User: Here are a DUF3301 domain-containing protein from Alphaproteobacteria and an 85-residue minibinder. How does the starting design sit on this target?

Target: MELTAIGVLLGIGWVWYASMKAREKCHDTARDLCERMGVQLVDDTVSLSHLGIQRNGEGRLVFRRVYEFRYLDAEWILRDGTIILVGYTLESCLVHGQGAYH

Starting design: NPVPPEEDAEGNIPYVLLLDGELFRVPESEVDKAPEKVRRSIDKIERAKNGEDDAEFYIDVKGAPPPAEFLIIFLLFFLIFFHNN

Predicted complex (target, then binder):
Amino acid sequence: MELTAIGVLLGIGWVWYASMKAREKCHDTARDLCERMGVQLVDDTVSLSHLGIQRNGEGRLVFRRVYEFRYLDAEWILRDGTIILVGYTLESCLVHGQGAYH
Amino acid sequence: NPVPPEEDAEGNIPYVLLLDGELFRVPESEVDKAPEKVRRSIDKIERAKNGEDDAEFYIDVKGAPPPAEFLIIFLLFFLIFFHNN
């Protein structure tokens, strides 16, 4: 029966799409934050640190993705930032450093 | 313009939090005085960095390349799919 093979291929395709969508959302978020702070996002440093499962507001299980990225602040110090996605929705993003004029 | 050195010399390195599309700047020494929403979010993110968050199940994939991420998510896909059905 070839139906099972078709289901597996569709599953693989969906997982690939979901992973690319989440990574793109994370990259856009990191870029936006760095632009607001007036700092430079270090290219291709966005990486998945933790992957989990949690329930969303509708009670369905969704992926919880924790990404980390690096940026150069105004003093040229390499610093870390953290982004948490629940499903494809940004939950929060935190950096620790001096990036913006006050 | 940079932050004045005297303020940095006091160890007031700010946390910069992006929450609900808003950017919050909270000096490290004044986190206790920050709004509850901000304090909880900072604590939550710091715990998530250490793998101590509220997820029902999670895997530490630190530094994993995209193909490894794909395989792990593929395996978890069936768990979520079957659980939700």

Reply: The binder's first strand pairs with the target strand around Cys93 and Val95, and its first helix lies over target Thr82, Ile84 and Leu94. A long loop follows the target strand from Ser49 to Ile53, and the second helix covers a hydrophobic patch around target Val15 and Phe63. All structures and binding effects here are computed predictions, not experimental findings.

User: What happens if the binder takes proline 4 to leucine, lysine 44 to arginine and isoleucine 59 to valine?

Reply: Predicted binding is improved, and all three are carried forward. Arg44, in the first helix, keeps the salt bridge to target Glu91 but approaches the like-charged target Arg64. Loop residue Val59 retains its backbone hydrogen bond to target Leu51, and position 4 makes no lasting contact. These contacts do not explain the gain.

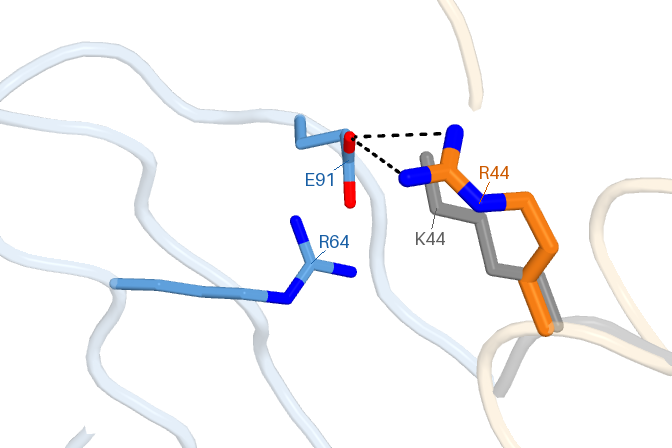
Lysine 44 to arginine beside target Arg64 and Glu91, with the old side chain gray, the new one orange and target residues blue. Only one of the repeated predictions is pictured each time, with dashes for its possible hydrogen bonds; the text follows the consensus of the predictions, so the two can differ.

User: Building on that, what about isoleucine 73 to histidine?

Reply: This variant is expected to be a stronger binder and becomes the best design so far. In the second helix, isoleucine touches target Val15 and Leu51. Histidine keeps both, reaches target Phe63 and hydrogen-bonds to target Ser19 and Arg65. Its polar ring probably suits a spot where hydrophobic and polar surfaces meet.

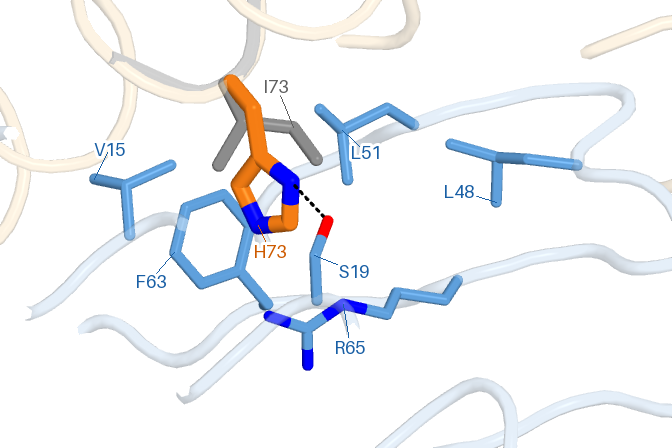
Isoleucine 73 to histidine among target Val15, Ser19, Leu51, Phe63 and Arg65.

User: And valine 16 to phenylalanine with tyrosine 58 to phenylalanine?

Reply: Predicted binding is greatly improved, so both stay. On the first strand, Phe16 keeps valine's contacts with target Met37 and Val95 and extends to Gly99. In the long loop, Phe58 still rests against target His50 and Val66 but loses tyrosine's other contacts, including a hydrogen bond to Arg64. Fuller packing at 16 may help, though neither mutation is tested alone.

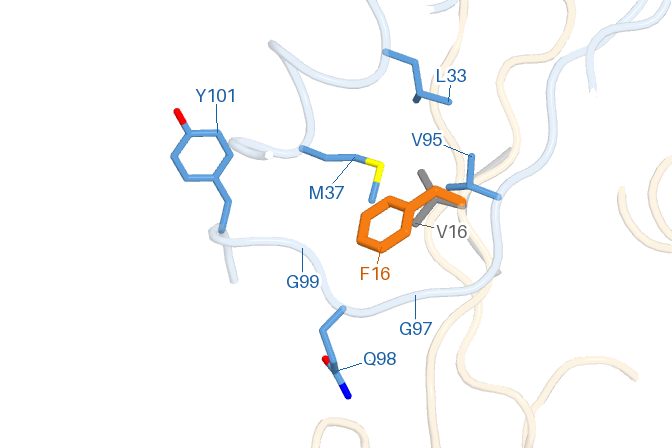
Valine 16 to phenylalanine near target Met37, Val95 and Gly99.

User: How about proline 14 to leucine, serine 29 to asparagine and leucine 79 to isoleucine?

Reply: Predicted binding is reduced against the best design so far, so none is kept. Leu14, on the first strand, preserves the backbone bond to target Gly97 but loses proline's packing against Gly97 and Gln98. Binder Ile13 also loses its hydrogen bond to target His96. Position 29 stays off the interface, and 79 still touches target Ile53.

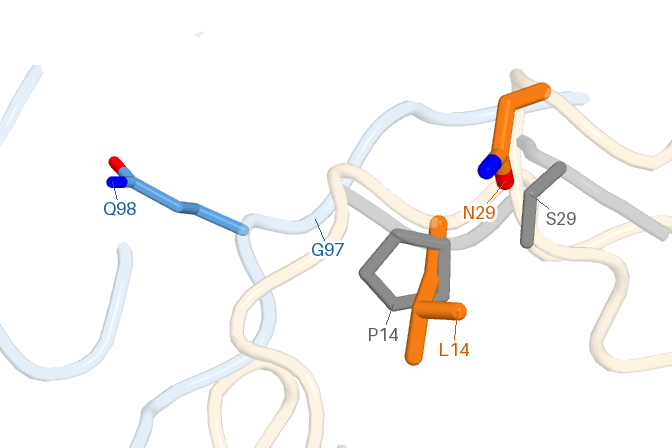
Proline 14 to leucine and serine 29 to asparagine, with target Gly97 and Gln98.

User: What of leucine 17 to valine, leucine 18 to phenylalanine and isoleucine 80 to valine?

Reply: The variant is expected to be a much weaker binder and is dropped. On the first strand, Val17 still meets target Leu94, while Phe18 adds target Arg36. In the second helix, the shorter Val80 loses target Val62. Looser packing could contribute, but the mutations cannot be separated.

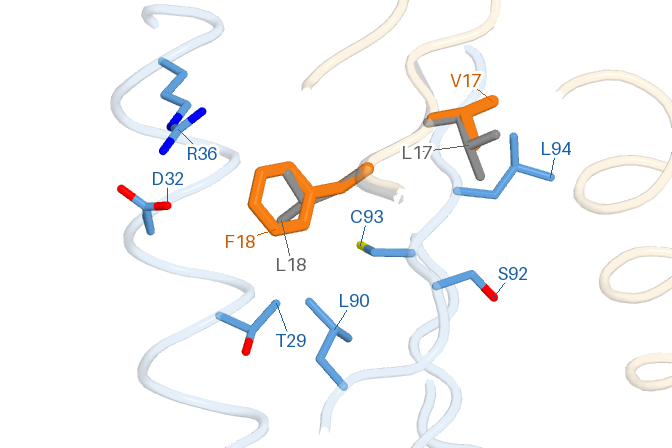
Leucine 17 to valine and leucine 18 to phenylalanine near target Arg36, Leu90 and Leu94.

User: Suppose proline 14 to leucine comes with glutamate 46 to isoleucine?

Reply: Predicted binding is reduced, and the pair is set aside. Leu14 again gives up the packing against target Gly97 and Gln98. In the first helix, Ile46 only grazes target Leu94, which glutamate rests against. Either loss could matter.

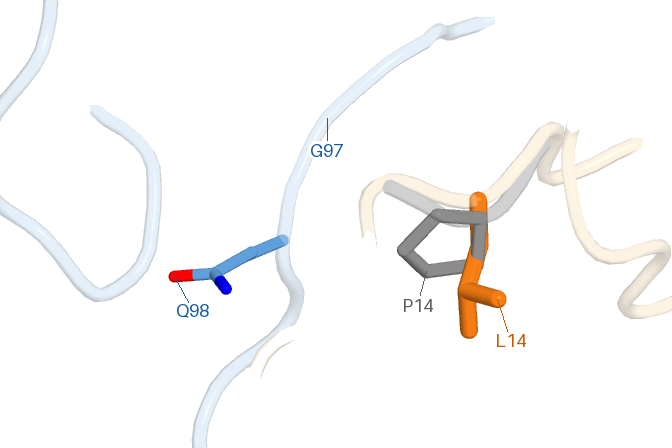
Proline 14 to leucine beside target Gly97 and Gln98.

User: And leucine 17 to isoleucine, aspartate 60 to asparagine and glutamate 69 to aspartate?

Reply: A weaker binder is expected, so these are not adopted. Ile17 still touches target Leu94, loop residue Asn60 still touches target His50, and position 69 merely brushes target Leu48 either way. The contacts offer no explanation.

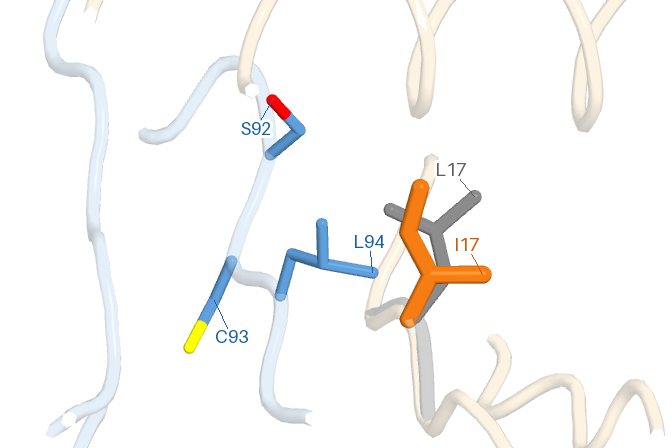
Leucine 17 to isoleucine beside target Ser92, Cys93 and Leu94.

User: What does leucine 76 to phenylalanine do?

Reply: Predicted binding is essentially unchanged, and leucine stays. From the second helix, both side chains reach target Leu51, Ile53 and Phe63, and the ring adds Gly52. The patch seems to have room for extra bulk without rewarding it.

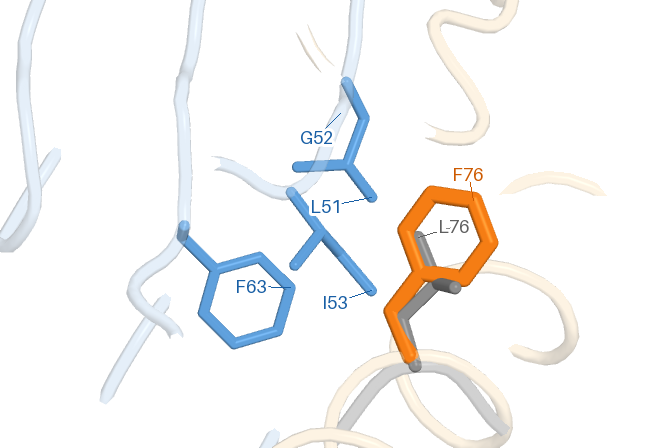
Leucine 76 to phenylalanine against target Leu51, Gly52, Ile53 and Phe63.

User: What about glutamate 6 to glutamine with proline 14 to leucine?

Reply: Predicted binding is reduced, and neither is retained. Gln6, in the opening loop, gains a contact with target Gly97, but proline's packing disappears, as does the bond from binder Ile13 to target His96. The recurring pattern suggests that the rigid proline ring helps seat this segment.

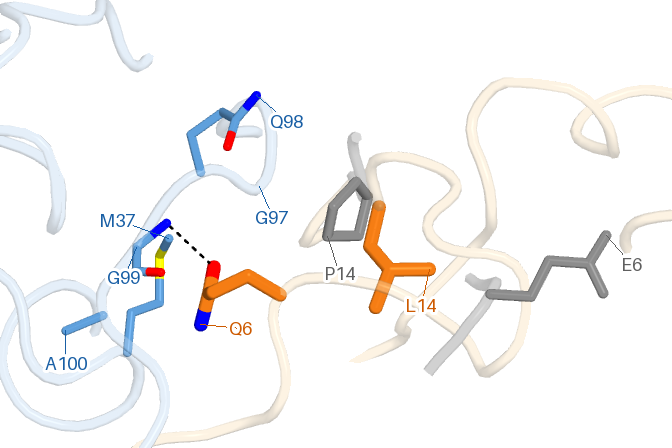
Glutamate 6 to glutamine and proline 14 to leucine near target Gly97 and Gln98.

User: And lysine 62 to leucine?

Reply: This is expected to be a much weaker binder, so lysine remains. The loop's backbone bond to target Ser49 survives, but the packing against that serine and the salt bridge to target Glu68 vanish. Leucine cannot pair with an acid, which probably explains the cost.

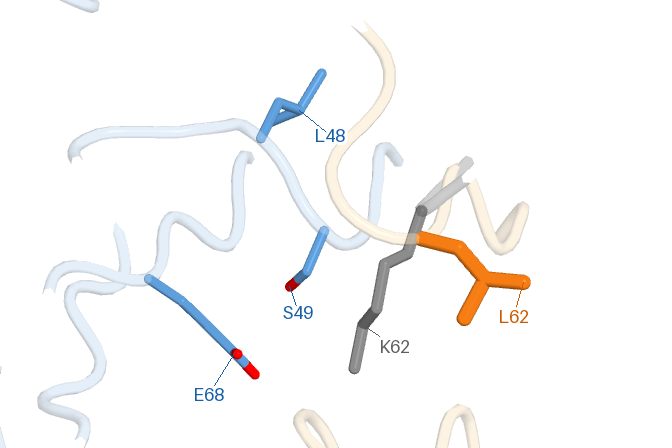
Lysine 62 to leucine near target Leu48, Ser49 and Glu68.

User: How does histidine 83 to phenylalanine fare?

Reply: Predicted binding is about the same, and histidine is retained. Near the end of the second helix, either ring lies against target Leu61, but only histidine hydrogen-bonds to target Arg55. That bond appears dispensable.

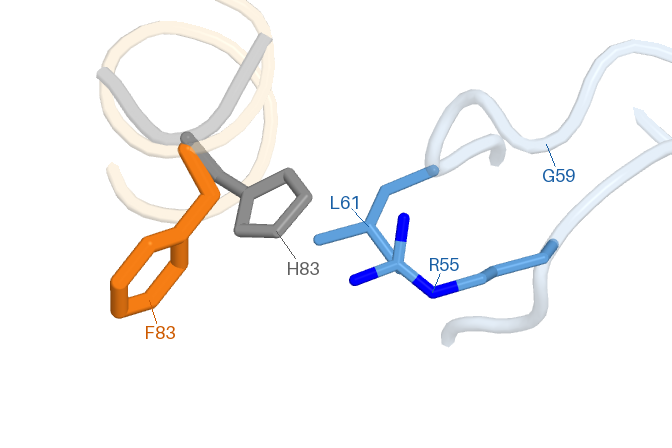
Histidine 83 to phenylalanine near target Arg55, Gly59 and Leu61.

User: What about leucine 17 to phenylalanine, aspartate 53 to serine and glutamate 56 to serine?

Reply: Predicted binding is sharply reduced, and the variant is discarded. In the long loop, Ser53 replaces a salt bridge to target Arg64 with a hydrogen bond. Ser56 keeps its backbone bond to target Ile53 but loses the packing there, while Phe17 still meets target Leu94. The lost charge pairing is one plausible cause.

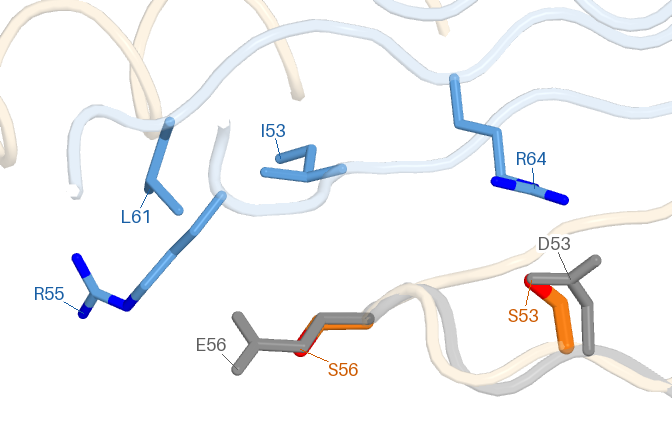
Aspartate 53 to serine and glutamate 56 to serine near target Ile53, Arg55 and Arg64.

User: And isoleucine 13 to proline, proline 14 to leucine and isoleucine 45 to threonine?

Reply: Predicted binding is roughly unchanged, so the best design so far stands. Pro13 only skims target His96 and its neighbors, and Leu14 loses proline's packing. In the first helix, Thr45 keeps target Thr82, Ile84 and Leu94 and adds a hydrogen bond to Ser92. That bond, or new contact between binder Leu4 and target Met37, may offset the losses.

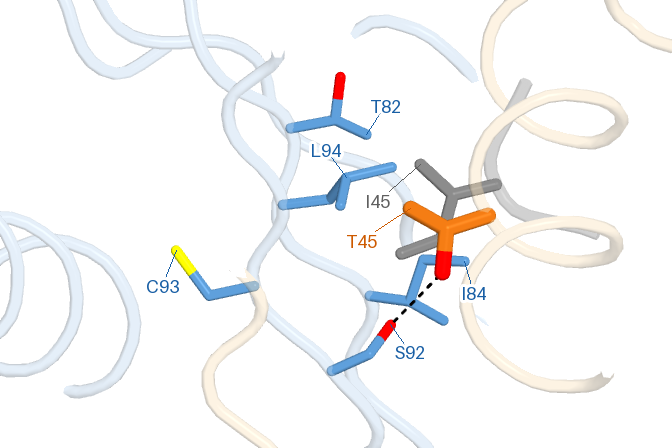
Isoleucine 45 to threonine among target Thr82, Ile84, Ser92 and Leu94.

User: What about proline 14 to glutamine, aspartate 53 to glutamate and phenylalanine 77 to tryptophan?

Reply: A far weaker binder is expected, and none carries forward. Gln14 loses the packing against target Gly97 and Gln98. Glu53 keeps the salt bridge to target Arg64, and Trp77, in the second helix, retains target Gly11, Trp14, Val15 and Phe63. The larger side chains may fit less well, but the contacts do not explain so large a drop.

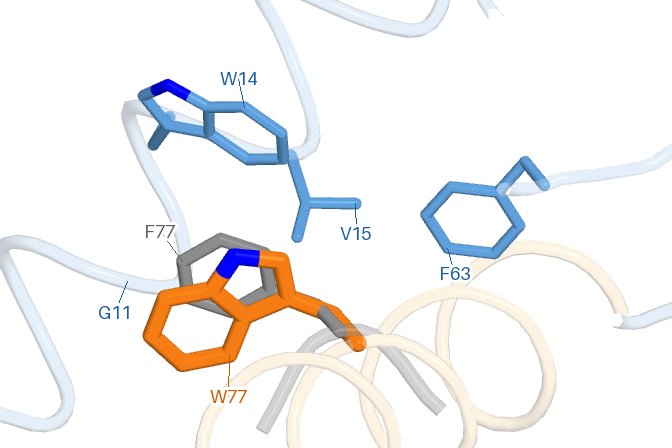
Phenylalanine 77 to tryptophan against target Gly11, Trp14, Val15 and Phe63.

User: What does glutamate 69 to aspartate do alone?

Reply: Predicted binding is reduced, so glutamate stays. Shortening this residue in the second helix removes only a faint contact with target Leu48. Aspartate is less helix-friendly, which may matter more and could also account for the earlier variant containing it.

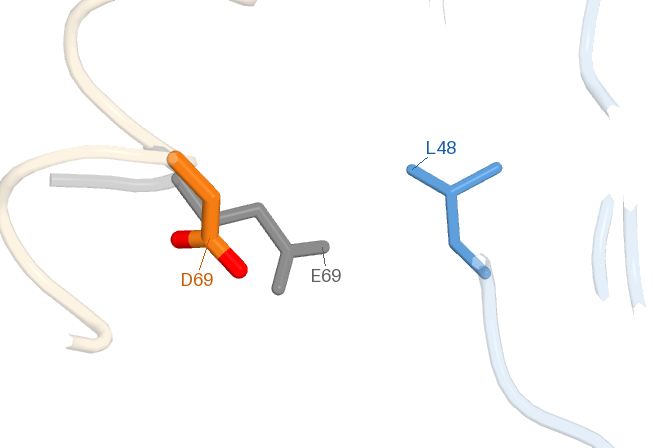
Glutamate 69 to aspartate beside target Leu48.

User: And aspartate 53 to tyrosine?

Reply: Predicted binding is greatly reduced, and aspartate is kept. Tyrosine loses both the salt bridge and the packing with target Arg64 and finds no lasting partner. This suggests the site favors an acid, although the glutamate variant shows that keeping the bridge is no guarantee.

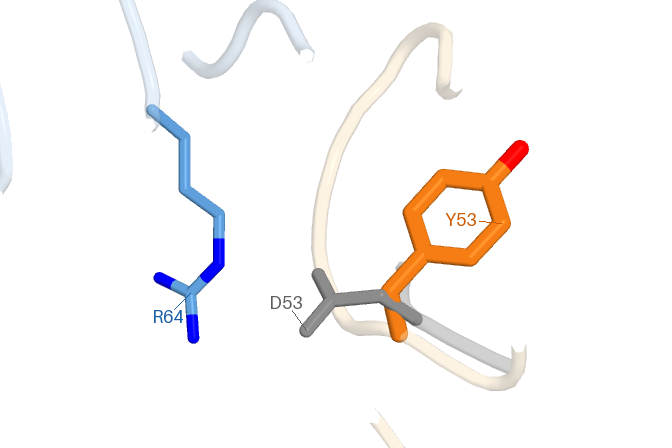
Aspartate 53 to tyrosine beside target Arg64.

User: How about phenylalanine 77 to tyrosine with isoleucine 80 to valine?

Reply: The variant is expected to be a weaker binder and is not taken up. Tyr77 loses target Gly11, and Val80 again loses target Val62. An added hydroxyl and a shorter side chain could each loosen this hydrophobic face.

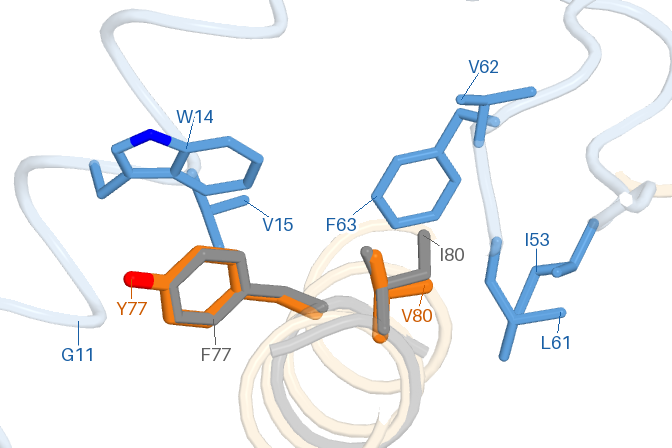
Phenylalanine 77 to tyrosine and isoleucine 80 to valine near target Gly11, Val15, Val62 and Phe63.

User: And isoleucine 42 to histidine?

Reply: Predicted binding is much reduced, so isoleucine stays. From the first helix it presses against target Leu94, which histidine hardly reaches. Binder Ile13, Phe16 and Leu23 also lose contacts, suggesting that a polar ring here unsettles the wider interface.

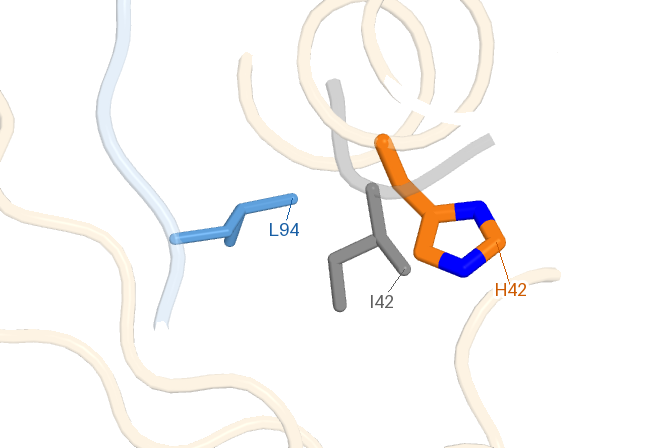
Isoleucine 42 to histidine beside target Leu94.

User: Which design is best overall?

Reply: The one carrying Leu4, Phe16, Arg44, Phe58, Val59 and His73. It is expected to be a much stronger binder than the start, and its interface is predicted with confidence.

Final design: NPVLPEEDAEGNIPYFLLLDGELFRVPESEVDKAPEKVRRSIDRIERAKNGEDDAEFFVDVKGAPPPAEFLIHFLLFFLIFFHNN

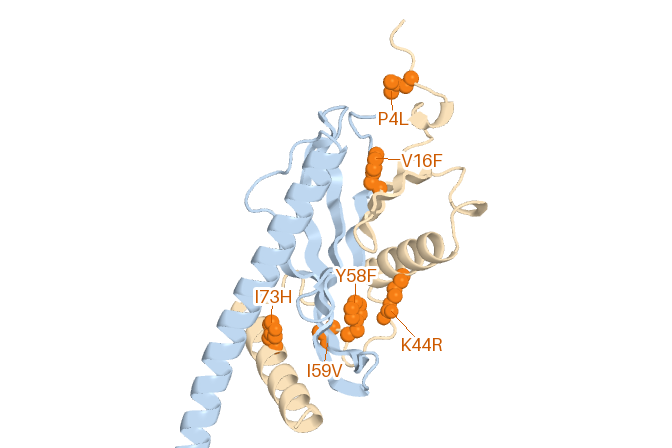
The final complex, with the target pale blue, the binder pale orange and side chains that differ from the start as orange spheres.

User: So what does this target want from a binder?

Reply: The predictions favor backbone pairing along both target strands, supported by hydrophobic side chains: binder Ile42 against target Leu94, and Leu76, Phe77 and Ile80 over the patch around target Phe63. Phe16 and Phe58 are favored as a pair. Polar groups suit places with partners: binder His73 by target Ser19 and Arg65, Asp53 by target Arg64, and Lys62 by target Glu68.

Binder positions 76 and 83 tolerate phenylalanine without predicted gain. The predictions argue against removing the charge at 53 or 62, placing histidine at 42, or shortening Glu69. They also lean toward keeping Pro14, Leu17, Phe77 and Ile80, though that evidence comes only from combined mutations.